A tyrosine on one strand of the target, a gamma-butyrobetaine hydroxylase-like N-terminal domain-containing protein, meets side chains from two helices of an 80-residue minibinder.

Target sequence: MVMEAHVSLTAIERSDEDCILRFADGASFRIGYLSIRKRCQCAKCKPRQANEQRRMEFEEEIERYMLEKPSVEVVGRYAIRLVWPTGCSSGIHSFTHLREIAEELGTGL

Starting binder: DLHRMAIAFRNILGKIDYYMYIFGRLSKAEQRRALQDMLEEARAILQAYEDAKDNGEPINEDHLDHLEVIVNLLEKYLAQ

That tyrosine is target Y78, and the binder surrounds it with I16 and M20 from helix 1 and H66 and L73 from helix 3. Below, residues belong to the binder unless marked as the target's. All structures and binding outcomes are computed, and none has been checked by experiment.

Round 1 applies I16V+E68Q to the starting design, and the variant is predicted to bind far better. The smaller V16 still rests on target Y78. On helix 3, E68 only grazes target Q41, whereas neutral Q68 lies against target K46. Helix 1 also engages target H6 through Y19 and F23, while K28 leaves target M1. The helix may be seating better, though neither substitution can be credited alone. This becomes the current lead.

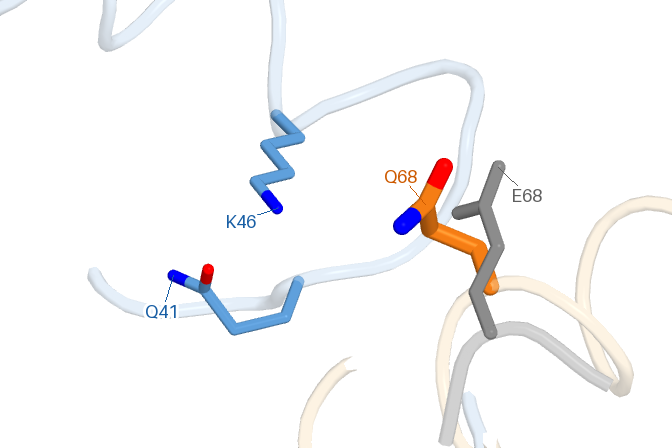
E68Q beside target Q41 and K46, with the old side chain gray, the new one orange and target residues blue. Throughout, dashed lines are the polar contacts of just the one model drawn; a bond that most other predictions lack is treated as absent in the text.

Round 2 tries D62N+D65A, which is far inferior by the score. These helix 3 aspartates form salt bridges with target R81 and K44, respectively. Both bridges disappear, as do the hydrogen bond from D65 to the target A43 backbone and the contacts of Y19 and F23 with target H6. Acidic side chains probably suit this basic patch.

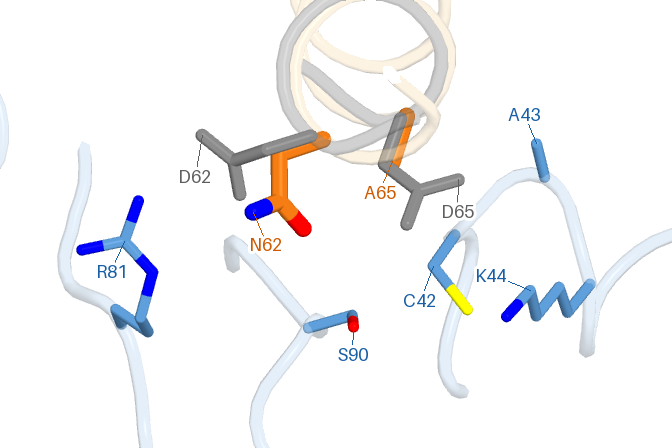
D62N+D65A with target C42, A43, K44, R81 and S90.

With L13I+K76D, round 3 gives what is expected to be a stronger binder. Position 13, on helix 1, only brushes target Y78 either way. On helix 3, D76 still touches target T96 but replaces a salt bridge to target E100 with a nearby like charge, normally a penalty. H66 gains packing against target Y78, while Q68 and N72 release target K46. The contacts do not clearly explain the gain. Both substitutions join the current lead.

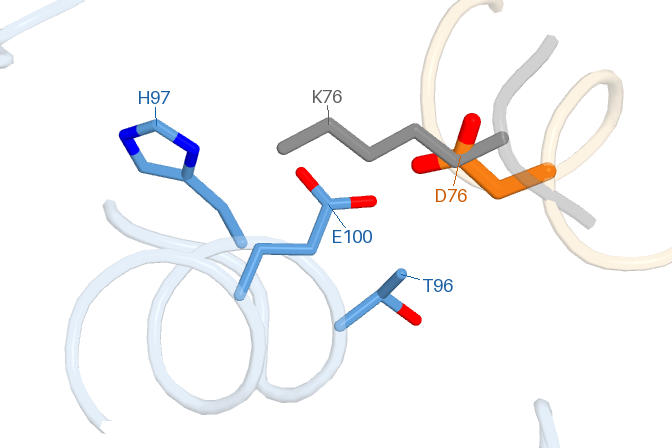
K76D near target T96, H97 and E100.

Round 4, E40T+Y77L, is predicted to bind worse. Position 40, on helix 2, has no lasting target contact, and leucine at 77, on helix 3, touches target A5 and H6 as tyrosine does. Elsewhere, Y19 loses target H6, and M20 shifts from target R77 to target Y78. Threonine is a poorer helix former than glutamate, so the cost could be indirect.

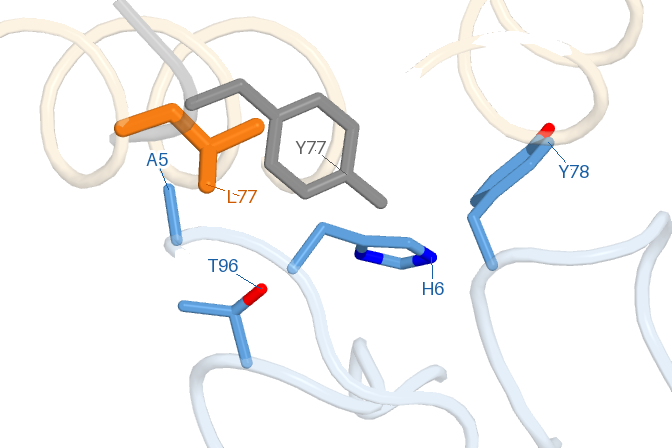
Y77L among target A5, H6, Y78 and T96.

In round 5, V69Y+L73H yields a much weaker expected binder. In the current lead, helix 3 sets V69 against target I92 and L73 against target Y78 and S94. The variant cannot be placed reliably, so its contacts are unknown. Bulkier, more polar rings plausibly fit poorly where these aliphatic side chains sit.

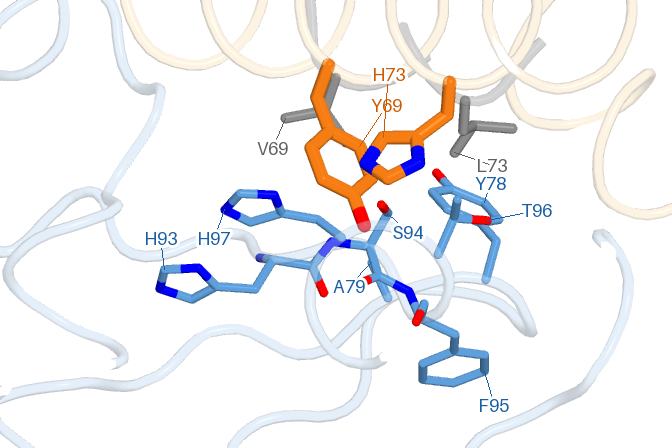
V69Y+L73H overlaid on the current lead's pose, with target Y78, S94, T96 and their neighbors.

Round 6 introduces F23T+H66E and is far inferior by the score. It removes the phenyl ring that meets target H6, along with the imidazole that hydrogen-bonds to target Y78 and touches target I92. No dependable complex emerges, and losing either ring could be responsible.

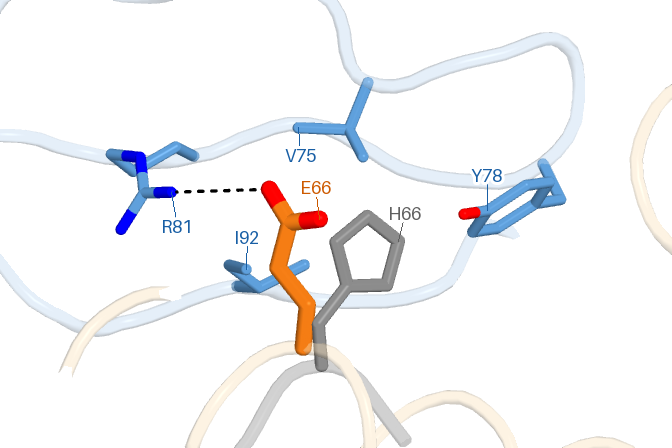
H66E with target V75, Y78, R81 and I92.

Round 7 combines E40T+D76K, which is predicted to bind worse. Lysine restores the salt bridge to target E100, yet Y19 parts from target H6 and M20 from target R77. A favorable charge pair evidently does not guarantee a better design. T40 again makes no steady contact, but its presence prevents assigning the decline to lysine.

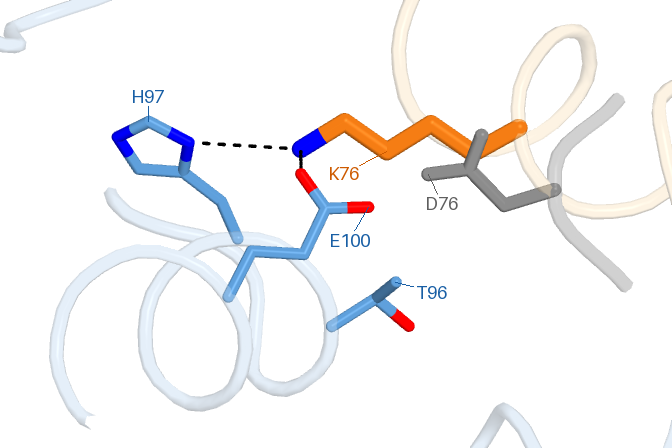
D76K beside target T96, H97 and E100.

The round 8 variant, F23S+L35F, is expected to be a far weaker binder. Serine hardly reaches target H6, and phenylalanine at 35, on helix 2, loses leucine's faint contact with that residue. Y19 and M20 also lose target H6 and R77, respectively. The missing ring at 23 is a plausible cause, although added bulk at 35 could disturb the binder's fold.

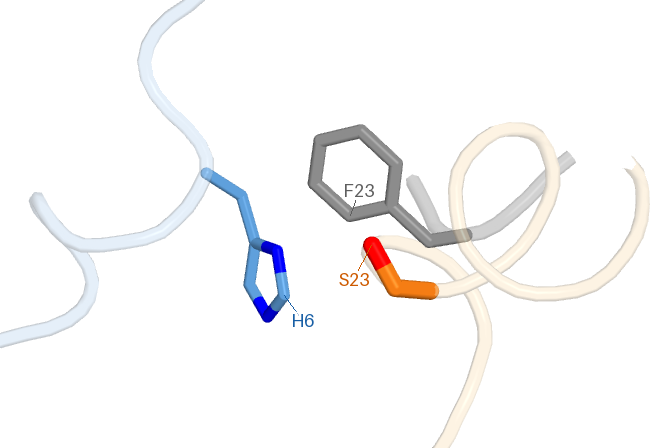
F23S next to target H6.

For round 9, D65V+I70T, the prediction is much worse binding. On helix 3, D65 normally touches target C42 and hydrogen-bonds to the target A43 backbone, while I70 leans on target Y78. Valine's side chain cannot make that bond, and threonine offers the ring less nonpolar surface. Either may explain why the variant finds no convincing placement.

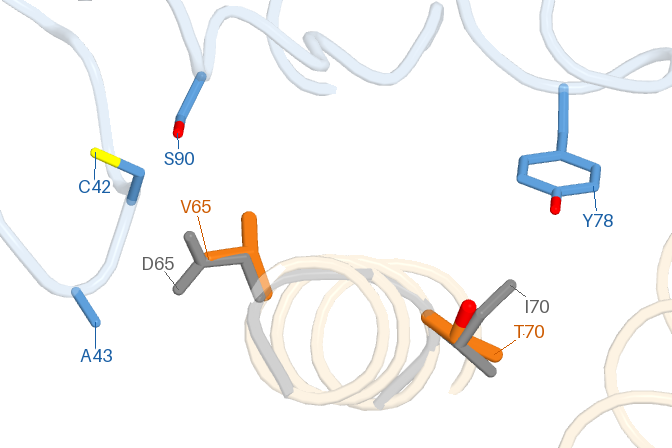
D65V+I70T overlaid on the current lead's pose, with target C42, A43, Y78 and S90.

Round 10 tests I13V+Y77L and is about level by the score, so the current lead stays. V13 remains at the fringe of target Y78, and L77 keeps target H6 but not target A5. Y19 loses target H6, while M20 gains target Y78. Leucine thus seems tolerable at 77, which casts suspicion on E40T in round 4, unless I13V compensates here.

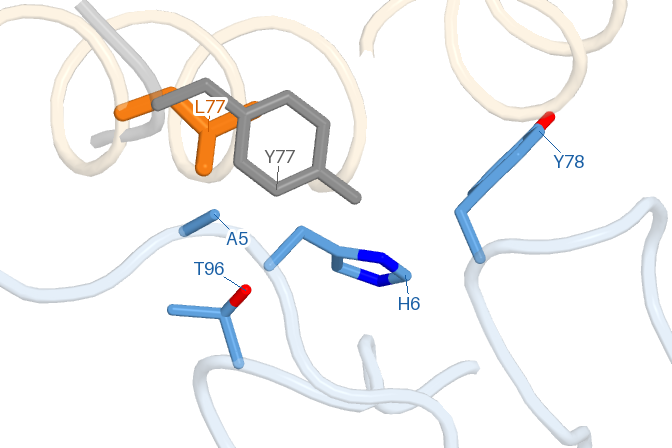
Y77L with target A5, H6, Y78 and T96.

Y21E+Q80F, in round 11, is predicted to bind far worse. On helix 1, E21 keeps tyrosine's contact with target R77 and adds a salt bridge, but M20 loses that arginine and Y19 loses target H6. At the binder's C-terminus, F80 gives up glutamine's contact with target A5 and merely skims target M1. The new charge pair apparently cannot offset the other changes.

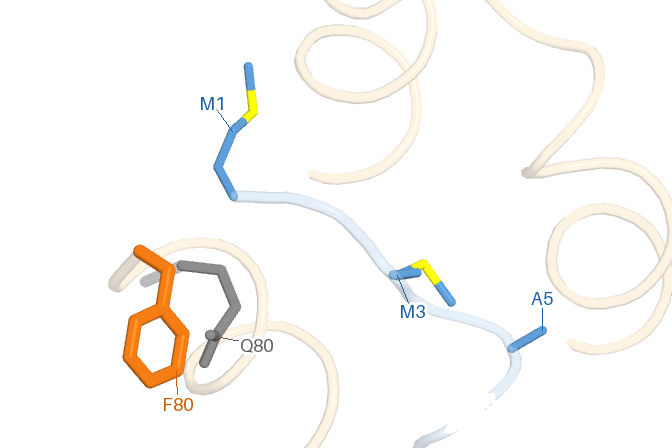
Q80F near target M1, M3 and A5.

Round 12 brings D17Y+V69M, expected to be a much weaker binder. On helix 1, D17 fits against target G76 and R77, holding the arginine by both a backbone hydrogen bond and a salt bridge. Tyrosine removes the charge and adds bulk, while methionine may crowd target I92. These remain inferences, since the variant's position on the target is uncertain.

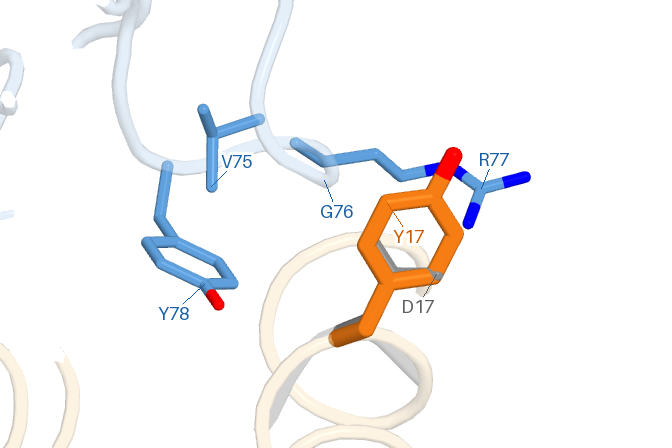
D17Y overlaid on the current lead's pose, with target V75, G76, R77 and Y78.

In round 13, F23L+Y77K proves far inferior by the score. L23 still touches target H6, but K77 trades packing against target A5 and H6 for a hydrogen bond to the target A5 backbone. L64 and Q68 gain contacts around target A43, while Y19 loses target H6 and M20 loses target R77. The target's N-terminal loop may prefer broad, uncharged side chains.

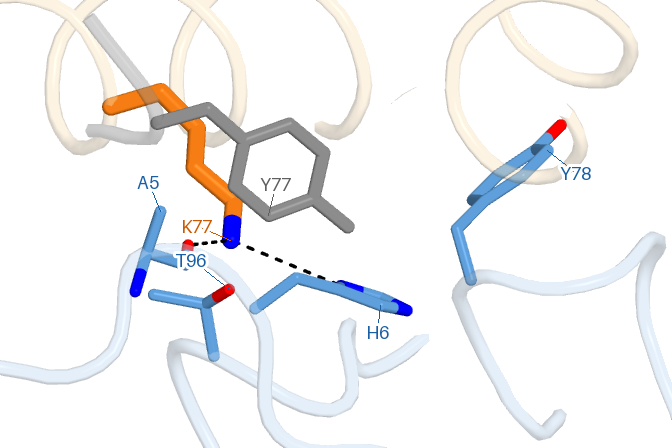
Y77K among target A5, H6, Y78 and T96.

Round 14 makes M20K+H66Y, and predicted binding is far worse. M20 lies against target H6 and R77, so lysine would bring a positive charge near the arginine. Tyrosine at 66 is probably too long to reproduce histidine's hydrogen bond to target Y78. There is no trustworthy complex in which to check either idea.

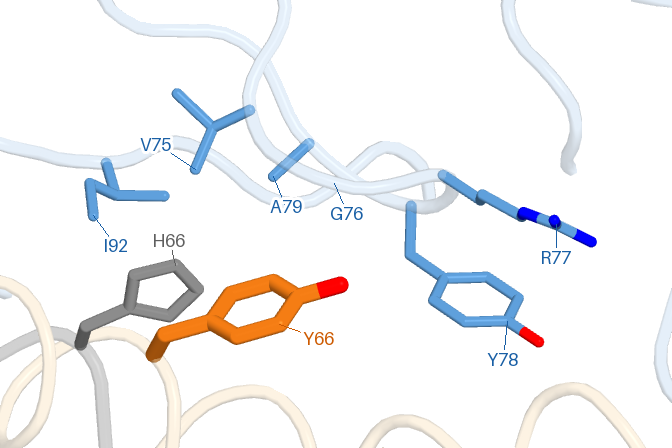
H66Y with target V75, G76, R77, Y78, A79 and I92.

From L73P+Y77V in round 15, a far weaker binder is expected. Proline lacks the backbone amide hydrogen a helix needs and likely distorts helix 3 where L73 meets target Y78 and S94. Valine has less reach than tyrosine toward target A5 and H6. How the variant would sit is unresolved.

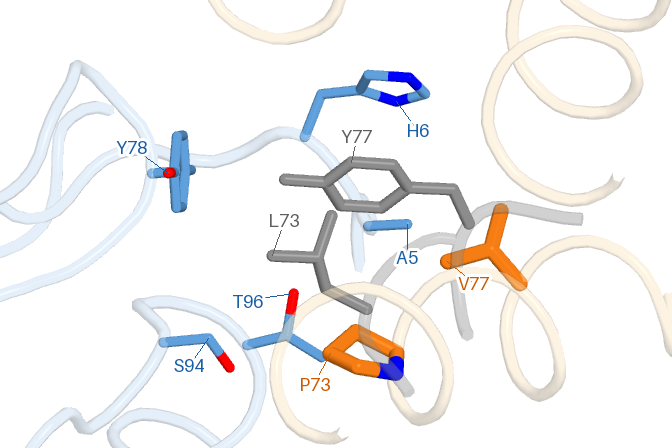
L73P+Y77V overlaid on the current lead's pose, with target A5, H6, Y78, S94 and T96.

Round 16, D17S+Y21Q, is predicted to bind much worse. Serine hydrogen-bonds to the target G76 backbone in place of aspartate's two polar links to target R77. Q21 still touches that arginine, but M20 does not, and Y19 leaves target H6. New contacts with target M3 and T96 appear to be poor compensation for a looser hold on the arginine.

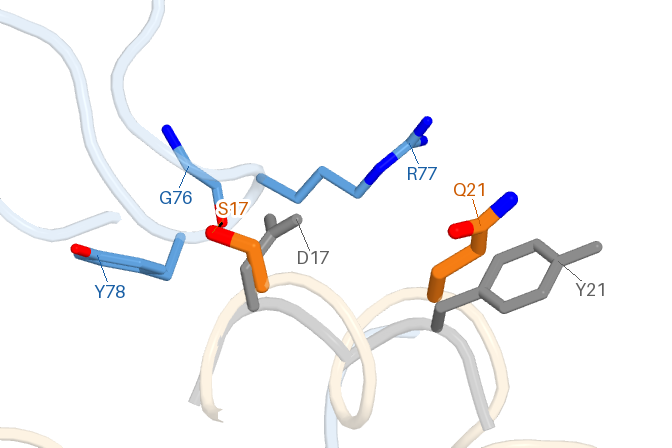
D17S+Y21Q beside target G76, R77 and Y78.

Round 17 pairs F23S+H66T, and the result is far inferior by the score. Small hydroxyl side chains replace the rings that meet target H6, Y78 and I92, and no credible binding arrangement is found. They are probably too short, but as in round 6 the two effects cannot be separated.

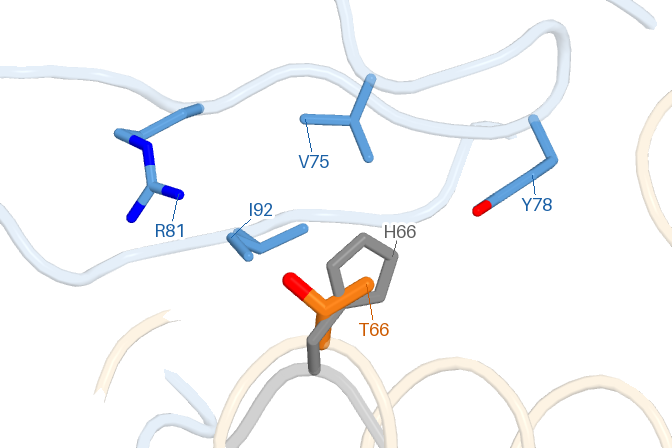
H66T with target V75, Y78, R81 and I92.

The best design of the series is the round 3 variant, carrying L13I+I16V+E68Q+K76D. Its interface is modelled with confidence, and it is predicted to bind far better than the start.

Final binder: DLHRMAIAFRNIIGKVDYYMYIFGRLSKAEQRRALQDMLEEARAILQAYEDAKDNGEPINEDHLDHLQVIVNLLEDYLAQ

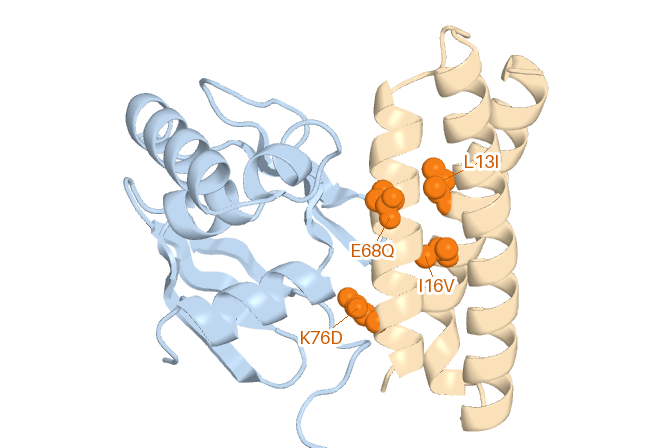
The final complex, with the target pale blue, the binder pale orange and side chains that differ from the start as orange spheres.

The predictions favor a binder that surrounds target Y78 and I92 with aliphatic side chains at 16, 69, 70 and 73, plus a hydrogen-bonding histidine at 66. They favor aspartate at 17, supported by M20 and Y21, against target R77, and aspartates at 62 and 65, the latter reaching the target A43 backbone. Around target A5 and H6, the best design uses aromatic residues at 19, 23 and 77, although leucine appears acceptable at 77 and the Y19 contact can be lost without an evident penalty. The preferred charge at 76 remains unsettled.

Because every substitution comes paired, these preferences are inferences. They argue against shrinking F23, replacing H66, enlarging V69, removing the aspartates at 17 and 65, putting proline in helix 3, or accepting a new salt bridge at the expense of the surrounding packing.